Researcher: The target is a glyoxalase from Actinomycetes, and the site is a surface made mostly of loops, with some strand and helix. The binder is a nanobody.

Target sequence: MRLHHVQVGCPRGGEDDARRFYGEGLGMVEVDKPPLLAGRGGCWFRSYADDRAGGRVVAAEIHVGVDVPATPGRRAHPALVVDHVQELEDIARRLRDLGFVVDTTERHTFPGYERFHAVDAAGNRVEVMAEAGAGRSGDR

Starting binder sequence: QLQLVESGGGLVQAGGSMRLSCAASRNFRIISMGWHRQAPGKQRELVAKIFGWYPYYADSVKGRFTISRDNTKNTVYLQMNSLKVEDTAVYYCAALLWSDGELYWGQGTQVTVSS

The two are predicted to dock like this:
Amino acid sequence: MRLHHVQVGCPRGGEDDARRFYGEGLGMVEVDKPPLLAGRGGCWFRSYADDRAGGRVVAAEIHVGVDVPATPGRRAHPALVVDHVQELEDIARRLRDLGFVVDTTERHTFPGYERFHAVDAAGNRVEVMAEAGAGRSGDR
Amino acid sequence: QLQLVESGGGLVQAGGSMRLSCAASRNFRIISMGWHRQAPGKQRELVAKIFGWYPYYADSVKGRFTISRDNTKNTVYLQMNSLKVEDTAVYYCAALLWSDGELYWGQGTQVTVSS
């Protein structure tokens, strides 16, 4: 079993603010929706990783759909892993510069990882994490 | 500890206007700020909030009330226009901290609309 995508909501006309968060902020690549779905609004984002066969594979996929915003107080969220702590810090800086909420109070509370939580324009919670250093051990 | 300090409120004639403000005391991770109200003998109800970047309004106030937020001051404002006697209530500032799922409340401010 593998995770294919996570869907989050935005209000009608909120797609450009989603592009600021997922595209400019997180560094995900916007992809075209299938033609059958293209008329429904929203926007889709991917990140890629290299595979052993010399190609790229989809590592994560977020679907932003036009929908009623998430219920206040919900804790459900995707968690996205980045390769290095420096990349984590760069993303946090970009998100703050774009005006998004970035919460680092839980940075060190997950063994073996550094992380932050952020909130997109529609109020969707997103977690971003990196493995702590080259010598990290979650079991030590 | 999060503190919410309301200002504004008081007595106004029907058809009048009033502006409420609410400041958060600290740089907390506030995902939503807004206003609820409680009329005598009624349940507290949402009036307006900002969740993320977007405003939301109760149907009873759409077109008459406007909520705005100044993130540099951790402050939310409620501009209330075309006030009606049924808008008479105690208005409570509310904030949602994104990590605990609970609303935090101000002390409340009385708004009284006279005919």
């Amino acid at each position: 079993m593998r995770l294919h995508h996570v869907q989050v909501g935005c209000p009608r006309g909120g797609e450009d603010d989603a592009r600021r968060f997922y595209g400019e902020g997180l560094g995900m690549v916007e992809v075209d929706k299938p033609p059958l779905l293209a008329g429904r609004g929203g926007c889709w984002f991917r990140s890629y990783a290299d595979d052993r066969a010399g190609g790229r594979v989809v590592a994560a996929e977020i679907h932003v759909g036009v929908d009623v915003p998430a219920t206040p107080g919900r804790r459900a969220h995707p968690a996205l892993v980045v390769d290095h702590v420096q990349e984590l810090e760069d993303i946090a800086r970009r998100l703050r510069d774009l005006g998004f909420v970035v919460d680092t109070t839980e940075r060190h509370t997950f063994p073996g990882y550094e992380r932050f939580h952020a909130v997109d324009a529609a109020g969707n919670r997103v977690e971003v994490m990196a493995e702590a250093g080259a010598g990290r051990s979650g079991d030590r | 500890q999060l503190q919410l300090v309301e200002s504004g409120g008081g007595l106004v004639q029907a058809g009048g206007s009033m502006r409420l403000s609410c400041a958060a005391s600290r740089n907390f991770r506030i995902i939503s700020m807004g206003w609820h109200r409680q009329a005598p003998g009624k349940q507290r109800e949402l009036v307006a909030k900002i969740f993320g970047w977007y405003p939301y309004y109760a149907d009873s106030v759409k077109g008459r009330f406007t909520i705005s937020r100044d993130n540099t001051k951790n402050t939310v404002y409620l501009q209330m226009n075309s006030l009606k006697v049924e808008d008479t209530a105690v208005y409570y500032c509310a904030a949602l901290l994104w990590s605990d799922g609970e609303l935090y409340w101000g002390q409340g401010t009385q708004v009284t609309v006279s005919s």

How do they meet?

Modeller: All structures and binding outcomes here are computational estimates, and none has been measured. Numbering runs sequentially along each chain, without an antibody scheme.

In the binder's CDR1, R29 forms a salt bridge with target D103, and I31 rests on target V119 and G123. In CDR2, F51, W53 and Y54 gather around the target's A121 to G123 stretch, while Y56 touches target P69. In CDR3, W98 lies against the strand carrying target H117 and V119, and D100 makes a backbone hydrogen bond to target R75.

Researcher: Taking that as the working design, will the target be bound less tightly after W53H?

Modeller: Yes, less tightly, by prediction. Binder W53 lies against target D17, F100 and A121, and its backbone hydrogen bonds to that of A121. With histidine, no reliable pose emerges. The smaller, more polar ring may cover this patch too poorly.

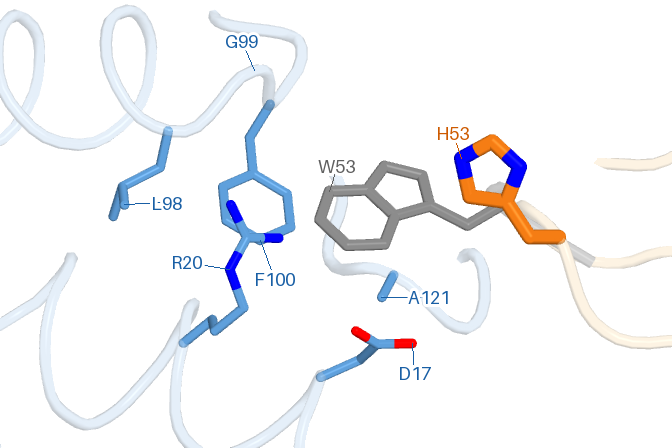
W53H, with the old side chain gray, the new one orange and target residues blue, including D17, F100 and A121. Throughout, dashed lines are the polar contacts of just the one model drawn; a bond that most other predictions lack is treated as absent in the text.

Researcher: What happens to binding when the binder carries W53G?

Modeller: Predicted binding deteriorates. Glycine removes the ring that met target D17, F100 and A121, and the binder's placement becomes uncertain. It could in principle keep the backbone hydrogen bond, which suggests that the side chain matters too.

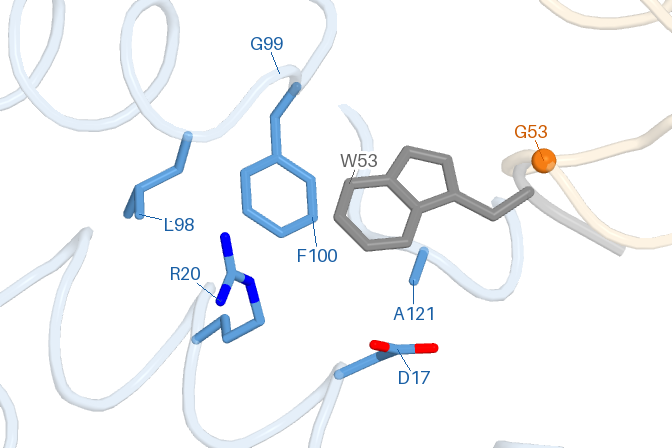
W53G laid onto the earlier design's pose, near target D17, F100 and A121.

Researcher: What's the binding outcome of W98V, in CDR3?

Modeller: A large predicted improvement, and this becomes the working design. Tryptophan touched target D103, H117, A118, V119 and R125. Valine keeps the packing on D103, H117 and V119 and makes a backbone hydrogen bond to R125. A compact side chain may let the loop settle where that bond can form.

Elsewhere, binder R29 loses its salt bridge but reaches target V101, binder I31 gains target R125, and binder F51 gains target P69.

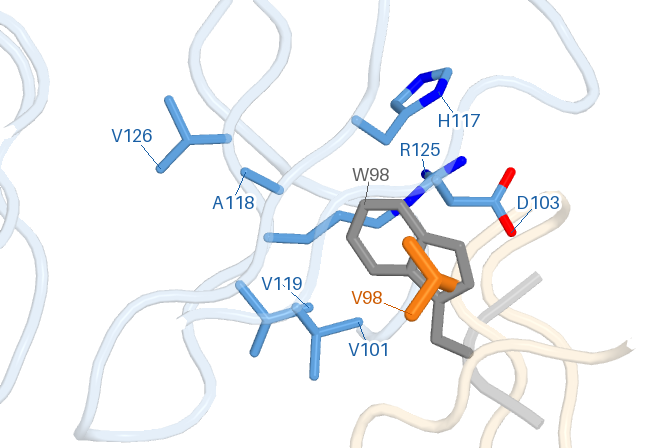
W98V beside target D103, H117, V119 and R125.

Researcher: Is the F51V version a better binder than the working design?

Modeller: Yes, it is predicted to be better, and the substitution is kept. In CDR2, phenylalanine leaned on target P69 and G123, whereas valine sits against target P72. A short, branched hydrocarbon plausibly suits that proline ring while needing less room.

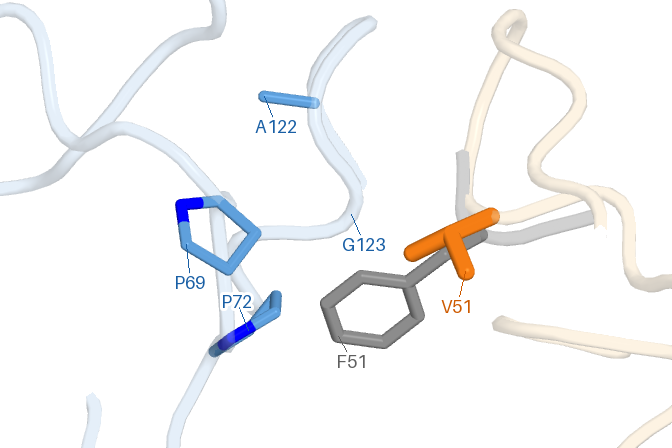
F51V with target P69, P72, A122 and G123.

Researcher: Does L103I, in the binder's CDR3, weaken binding?

Modeller: No, computed binding looks unaffected. Leucine only grazes target R74, and isoleucine packs against it. The fuller contact from a similar hydrophobic side chain brings no evident benefit, so leucine stays.

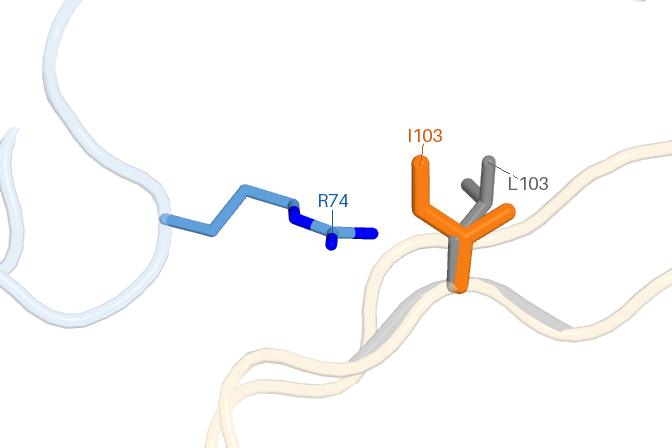
Binder L103I beside target R74.

Researcher: With both valines in place, will the target be bound less tightly after W53G?

Modeller: Yes, far less tightly, in the prediction. The ring's packing on target D17, F100 and A121 is again removed, and no dependable pose results. The gains at binder positions 51 and 98 apparently cannot stand in for it.

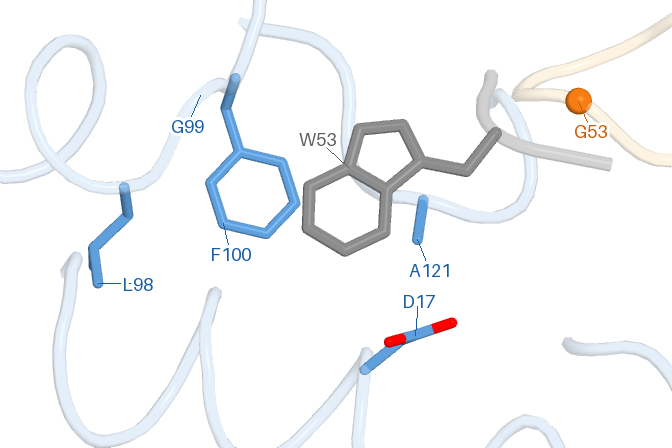
W53G with target D17, F100 and A121.

Researcher: What happens to binding when the binder carries G52K?

Modeller: It is expected to deteriorate sharply. This CDR2 glycine just brushes target D120, A121 and G123, and the lysine variant cannot be placed with confidence. There may be no room for a long, charged side chain so near the target.

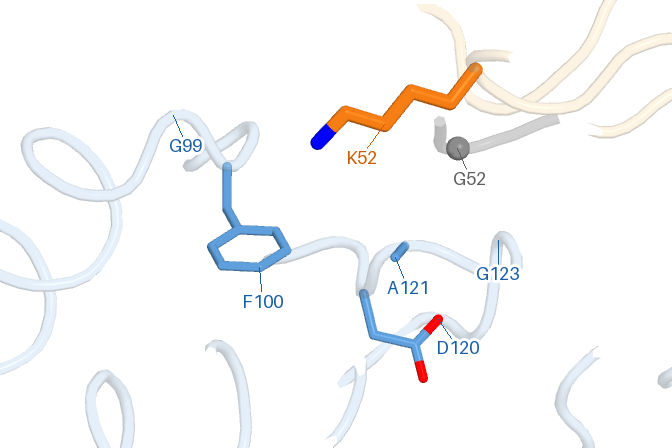
G52K near target D120, A121 and G123.

Researcher: What's the binding outcome of V98A?

Modeller: A large predicted reduction. Valine rested on target D103, H117 and V119, while alanine yields no trustworthy pose. Its lone methyl group probably fills too little of that space, so the benefit of shrinking this side chain has a limit.

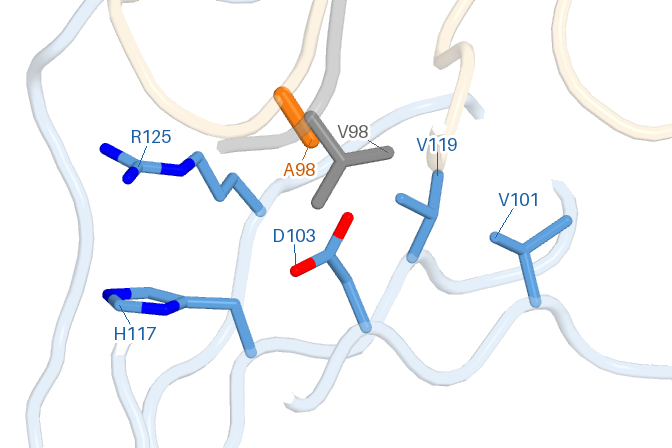
V98A laid onto the earlier design's pose, with target D103, H117, V119 and R125.

Researcher: Does the V51Q version bind better than the working design?

Modeller: No, it is modelled as a much poorer binder. Valine offered target P72 a nonpolar surface, and glutamine brings a longer side chain ending in an amide. Burying that amide could be costly, though the pose is too uncertain to show it.

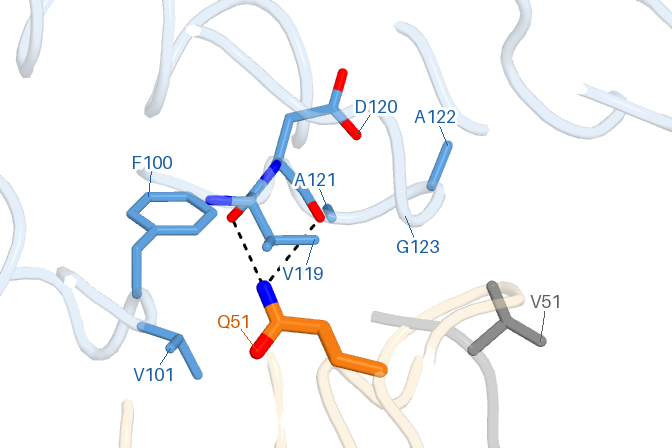
V51Q with target V119, D120, A121, A122 and G123.

Researcher: Does G52L weaken binding?

Modeller: Yes, predicted binding falls steeply. Where glycine skimmed target D120, A121 and G123, leucine leaves no convincing pose. Since it fares like lysine, charge alone is an unlikely cause. The position may need minimal bulk, or a backbone shape that glycine adopts easily.

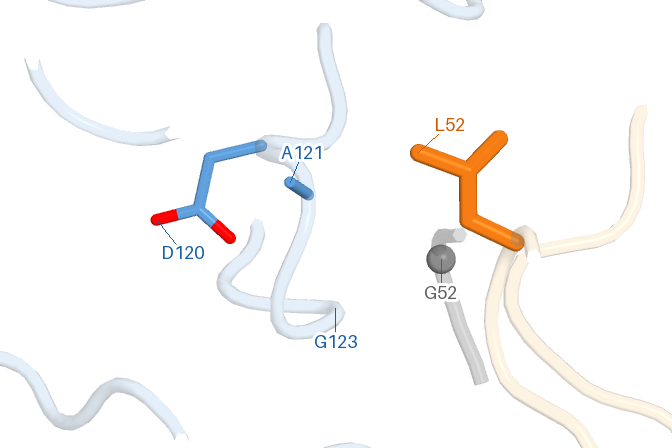
G52L beside target D120, A121 and G123.

Researcher: Will the target be bound less tightly after Y54N, also in CDR2?

Modeller: Yes, the modelled grip is weaker. Tyrosine spreads over target P11, D17, A121 and A122 and hydrogen bonds to D17. Asparagine makes only a hydrogen bond to the backbone of A121, which seems too little to replace the ring and its hydroxyl.

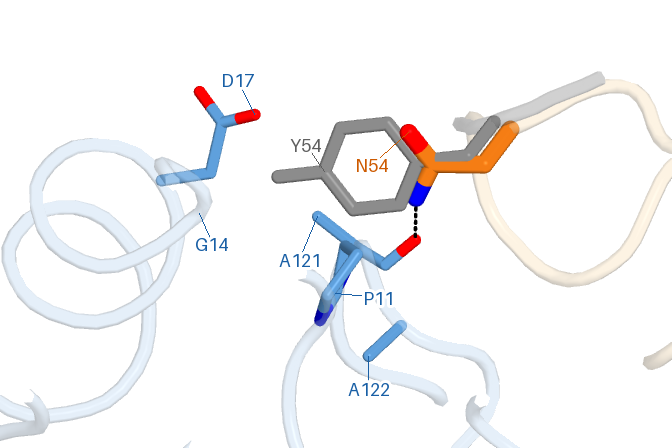
Y54N with target P11, D17, A121 and A122.

Researcher: What happens to binding with V98K?

Modeller: Predicted binding deteriorates greatly. Valine's packing and its backbone bond to target R125 give way to an unresolved placement. Lysine might have paired with target D103, but its length and positive charge probably suit the neighbouring V119 and R125 poorly.

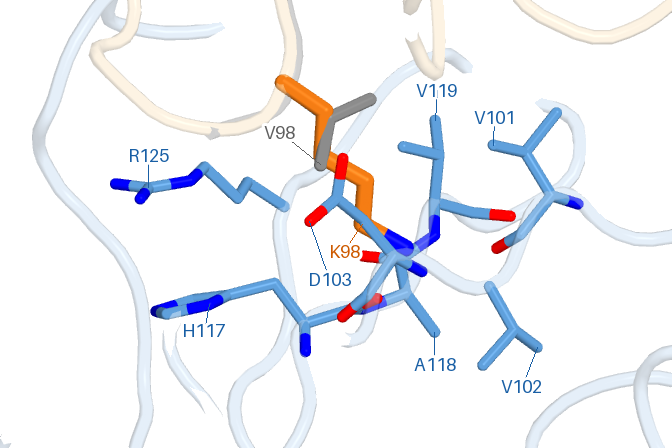
V98K laid onto the earlier design's pose, near target D103, V119 and R125.

Researcher: What's the binding outcome of W53R?

Modeller: A predicted reduction. Arginine retains tryptophan's packing on target F100 and A121 and the backbone bond to A121. It adds a salt bridge with target D17 and a hydrogen bond to the backbone of target L98, but also brings its charge close to target R20. That repulsion, along with losing the aromatic ring, may outweigh the new bonds.

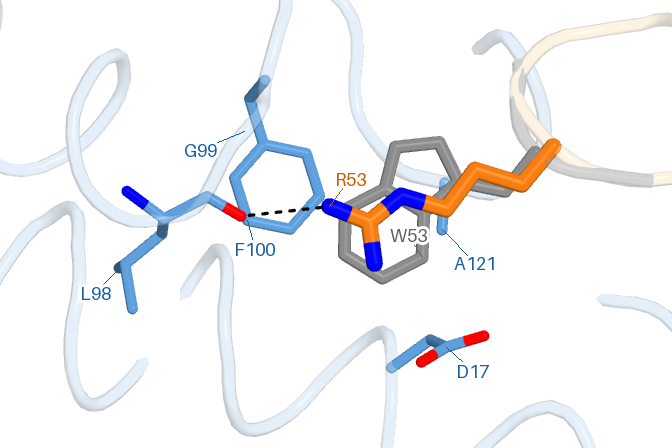
W53R with target D17, L98, F100 and A121.

Researcher: Is the L103K version a better binder than the working design?

Modeller: No, it is predicted to be poorer. Leucine lightly touched target R74, whereas lysine finds no lasting partner, and binder V51 loses contact with target P72. A positive charge may be unwelcome near R74, but the contacts do not establish that.

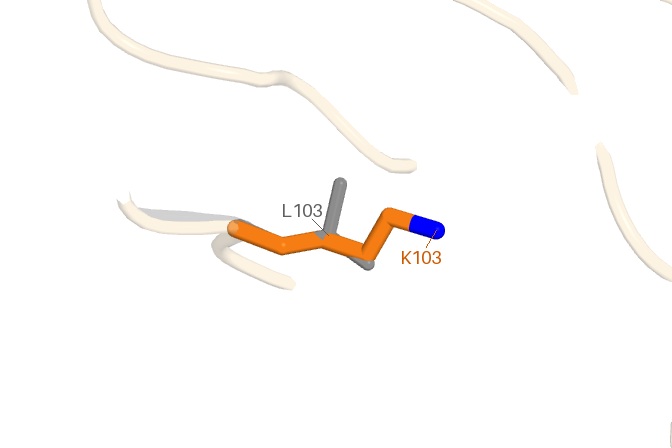
Binder L103K, with no target residue close enough to be drawn.

Researcher: Does R29N, in CDR1, weaken binding?

Modeller: No, it strengthens predicted binding and joins the working design. Arginine was touching target V101 and D103 without its original salt bridge. Asparagine keeps both contacts and adds a hydrogen bond to D103, perhaps because its short amide meets the carboxylate more readily than a long, flexible arginine does.

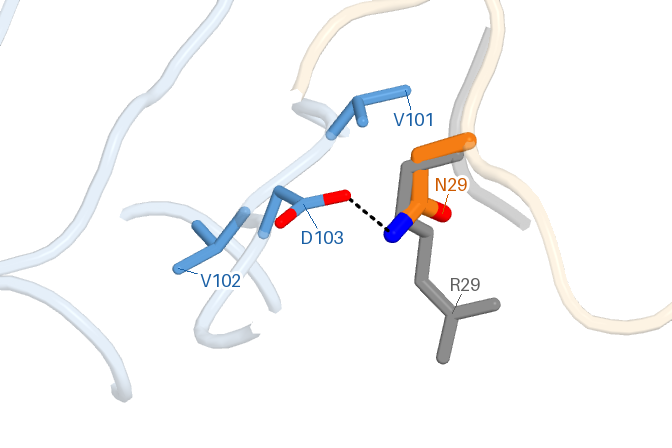
R29N beside target V101, V102 and D103.

Researcher: Now that the binder has N29, will the target be bound less tightly after W53G?

Modeller: Yes, far less tightly, as computed. Tryptophan now covers target G99 as well as D17, F100 and A121, while glycine holds no stable contact. Binder Y54 also loses its packing on target D17 and A122, and binder V51 leaves target P72. New contacts, from binder V98 to target H117 and binder E102 to target R75, do not compensate.

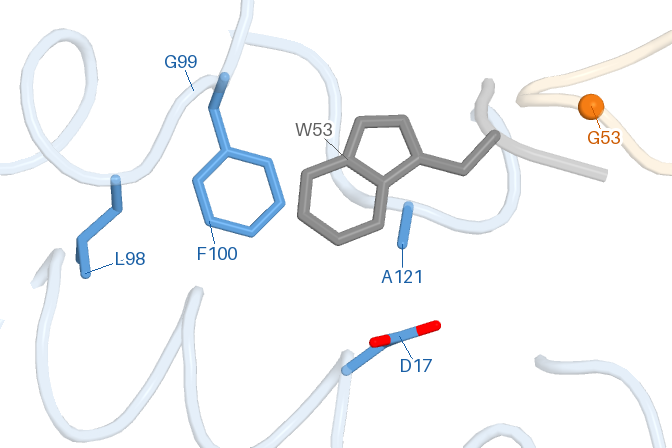
W53G with target D17, G99, F100 and A121.

Researcher: What happens to binding in a trial of W53K?

Modeller: It is predicted to deteriorate severely. Lysine forms a salt bridge with target D17 but gives up tryptophan's packing and its backbone bond to target A121. The contacts elsewhere shift just as they did with glycine, suggesting that tryptophan helps seat the rest of CDR2.

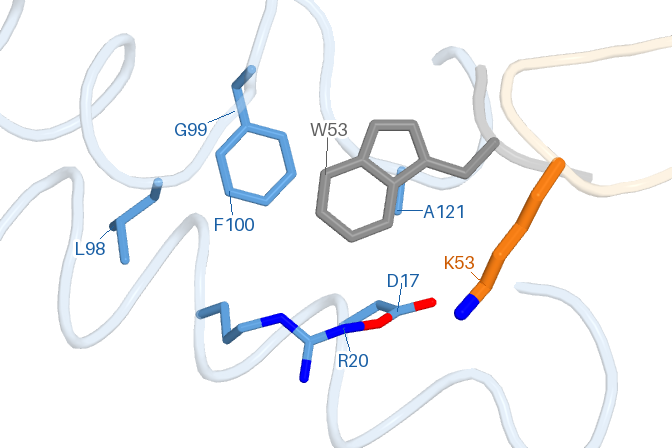
W53K near target D17, R20, F100 and A121.

Researcher: Which design is best overall?

Modeller: The one carrying W98V, F51V and R29N. It is predicted to bind far better than the start, and its interface is modelled with confidence.

Final sequence: QLQLVESGGGLVQAGGSMRLSCAASRNFNIISMGWHRQAPGKQRELVAKIVGWYPYYADSVKGRFTISRDNTKNTVYLQMNSLKVEDTAVYYCAALLVSDGELYWGQGTQVTVSS

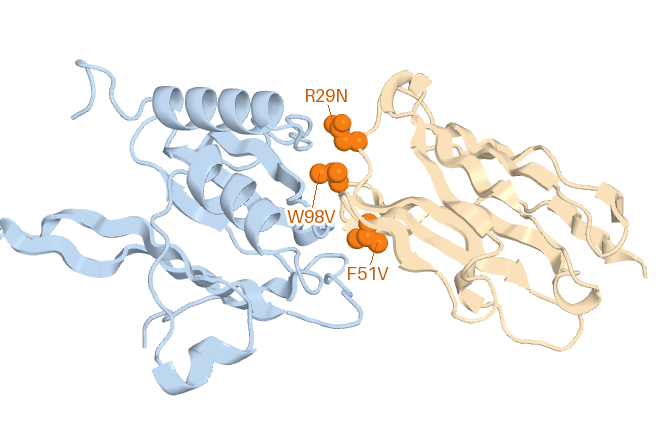
The whole final complex, with the target pale blue, the binder pale orange and the side chains that differ from the start as orange spheres.

Researcher: What does this target want from a binder?

Modeller: The predictions favor aromatic side chains at binder positions 53 and 54: tryptophan over target F100 and A121, and tyrosine bonding to target D17. Beside them, glycine is preferred at 52. They favor compact, nonpolar valines at 51, against target P72, and at 98, against target D103 and V119 with a backbone bond to R125. At binder 29, asparagine supplies a short hydrogen bond donor for target D103.

Other final contacts were not tested by substitution. Binder I31 rests on target V119, G123 and R125, and binder Y56, L96 and S99 touch target A70, R74 and T105 respectively. S99 also makes a backbone bond to target R125, and binder E102 forms salt bridges with target R74 and R75.

On the binder, the predictions argue against bulk at 52, replacing either aromatic at 53 or 54, phenylalanine or glutamine at 51, tryptophan, alanine or lysine at 98, and lysine at 103. They also favor keeping the tryptophan at 53 over trading it for a salt bridge to target D17.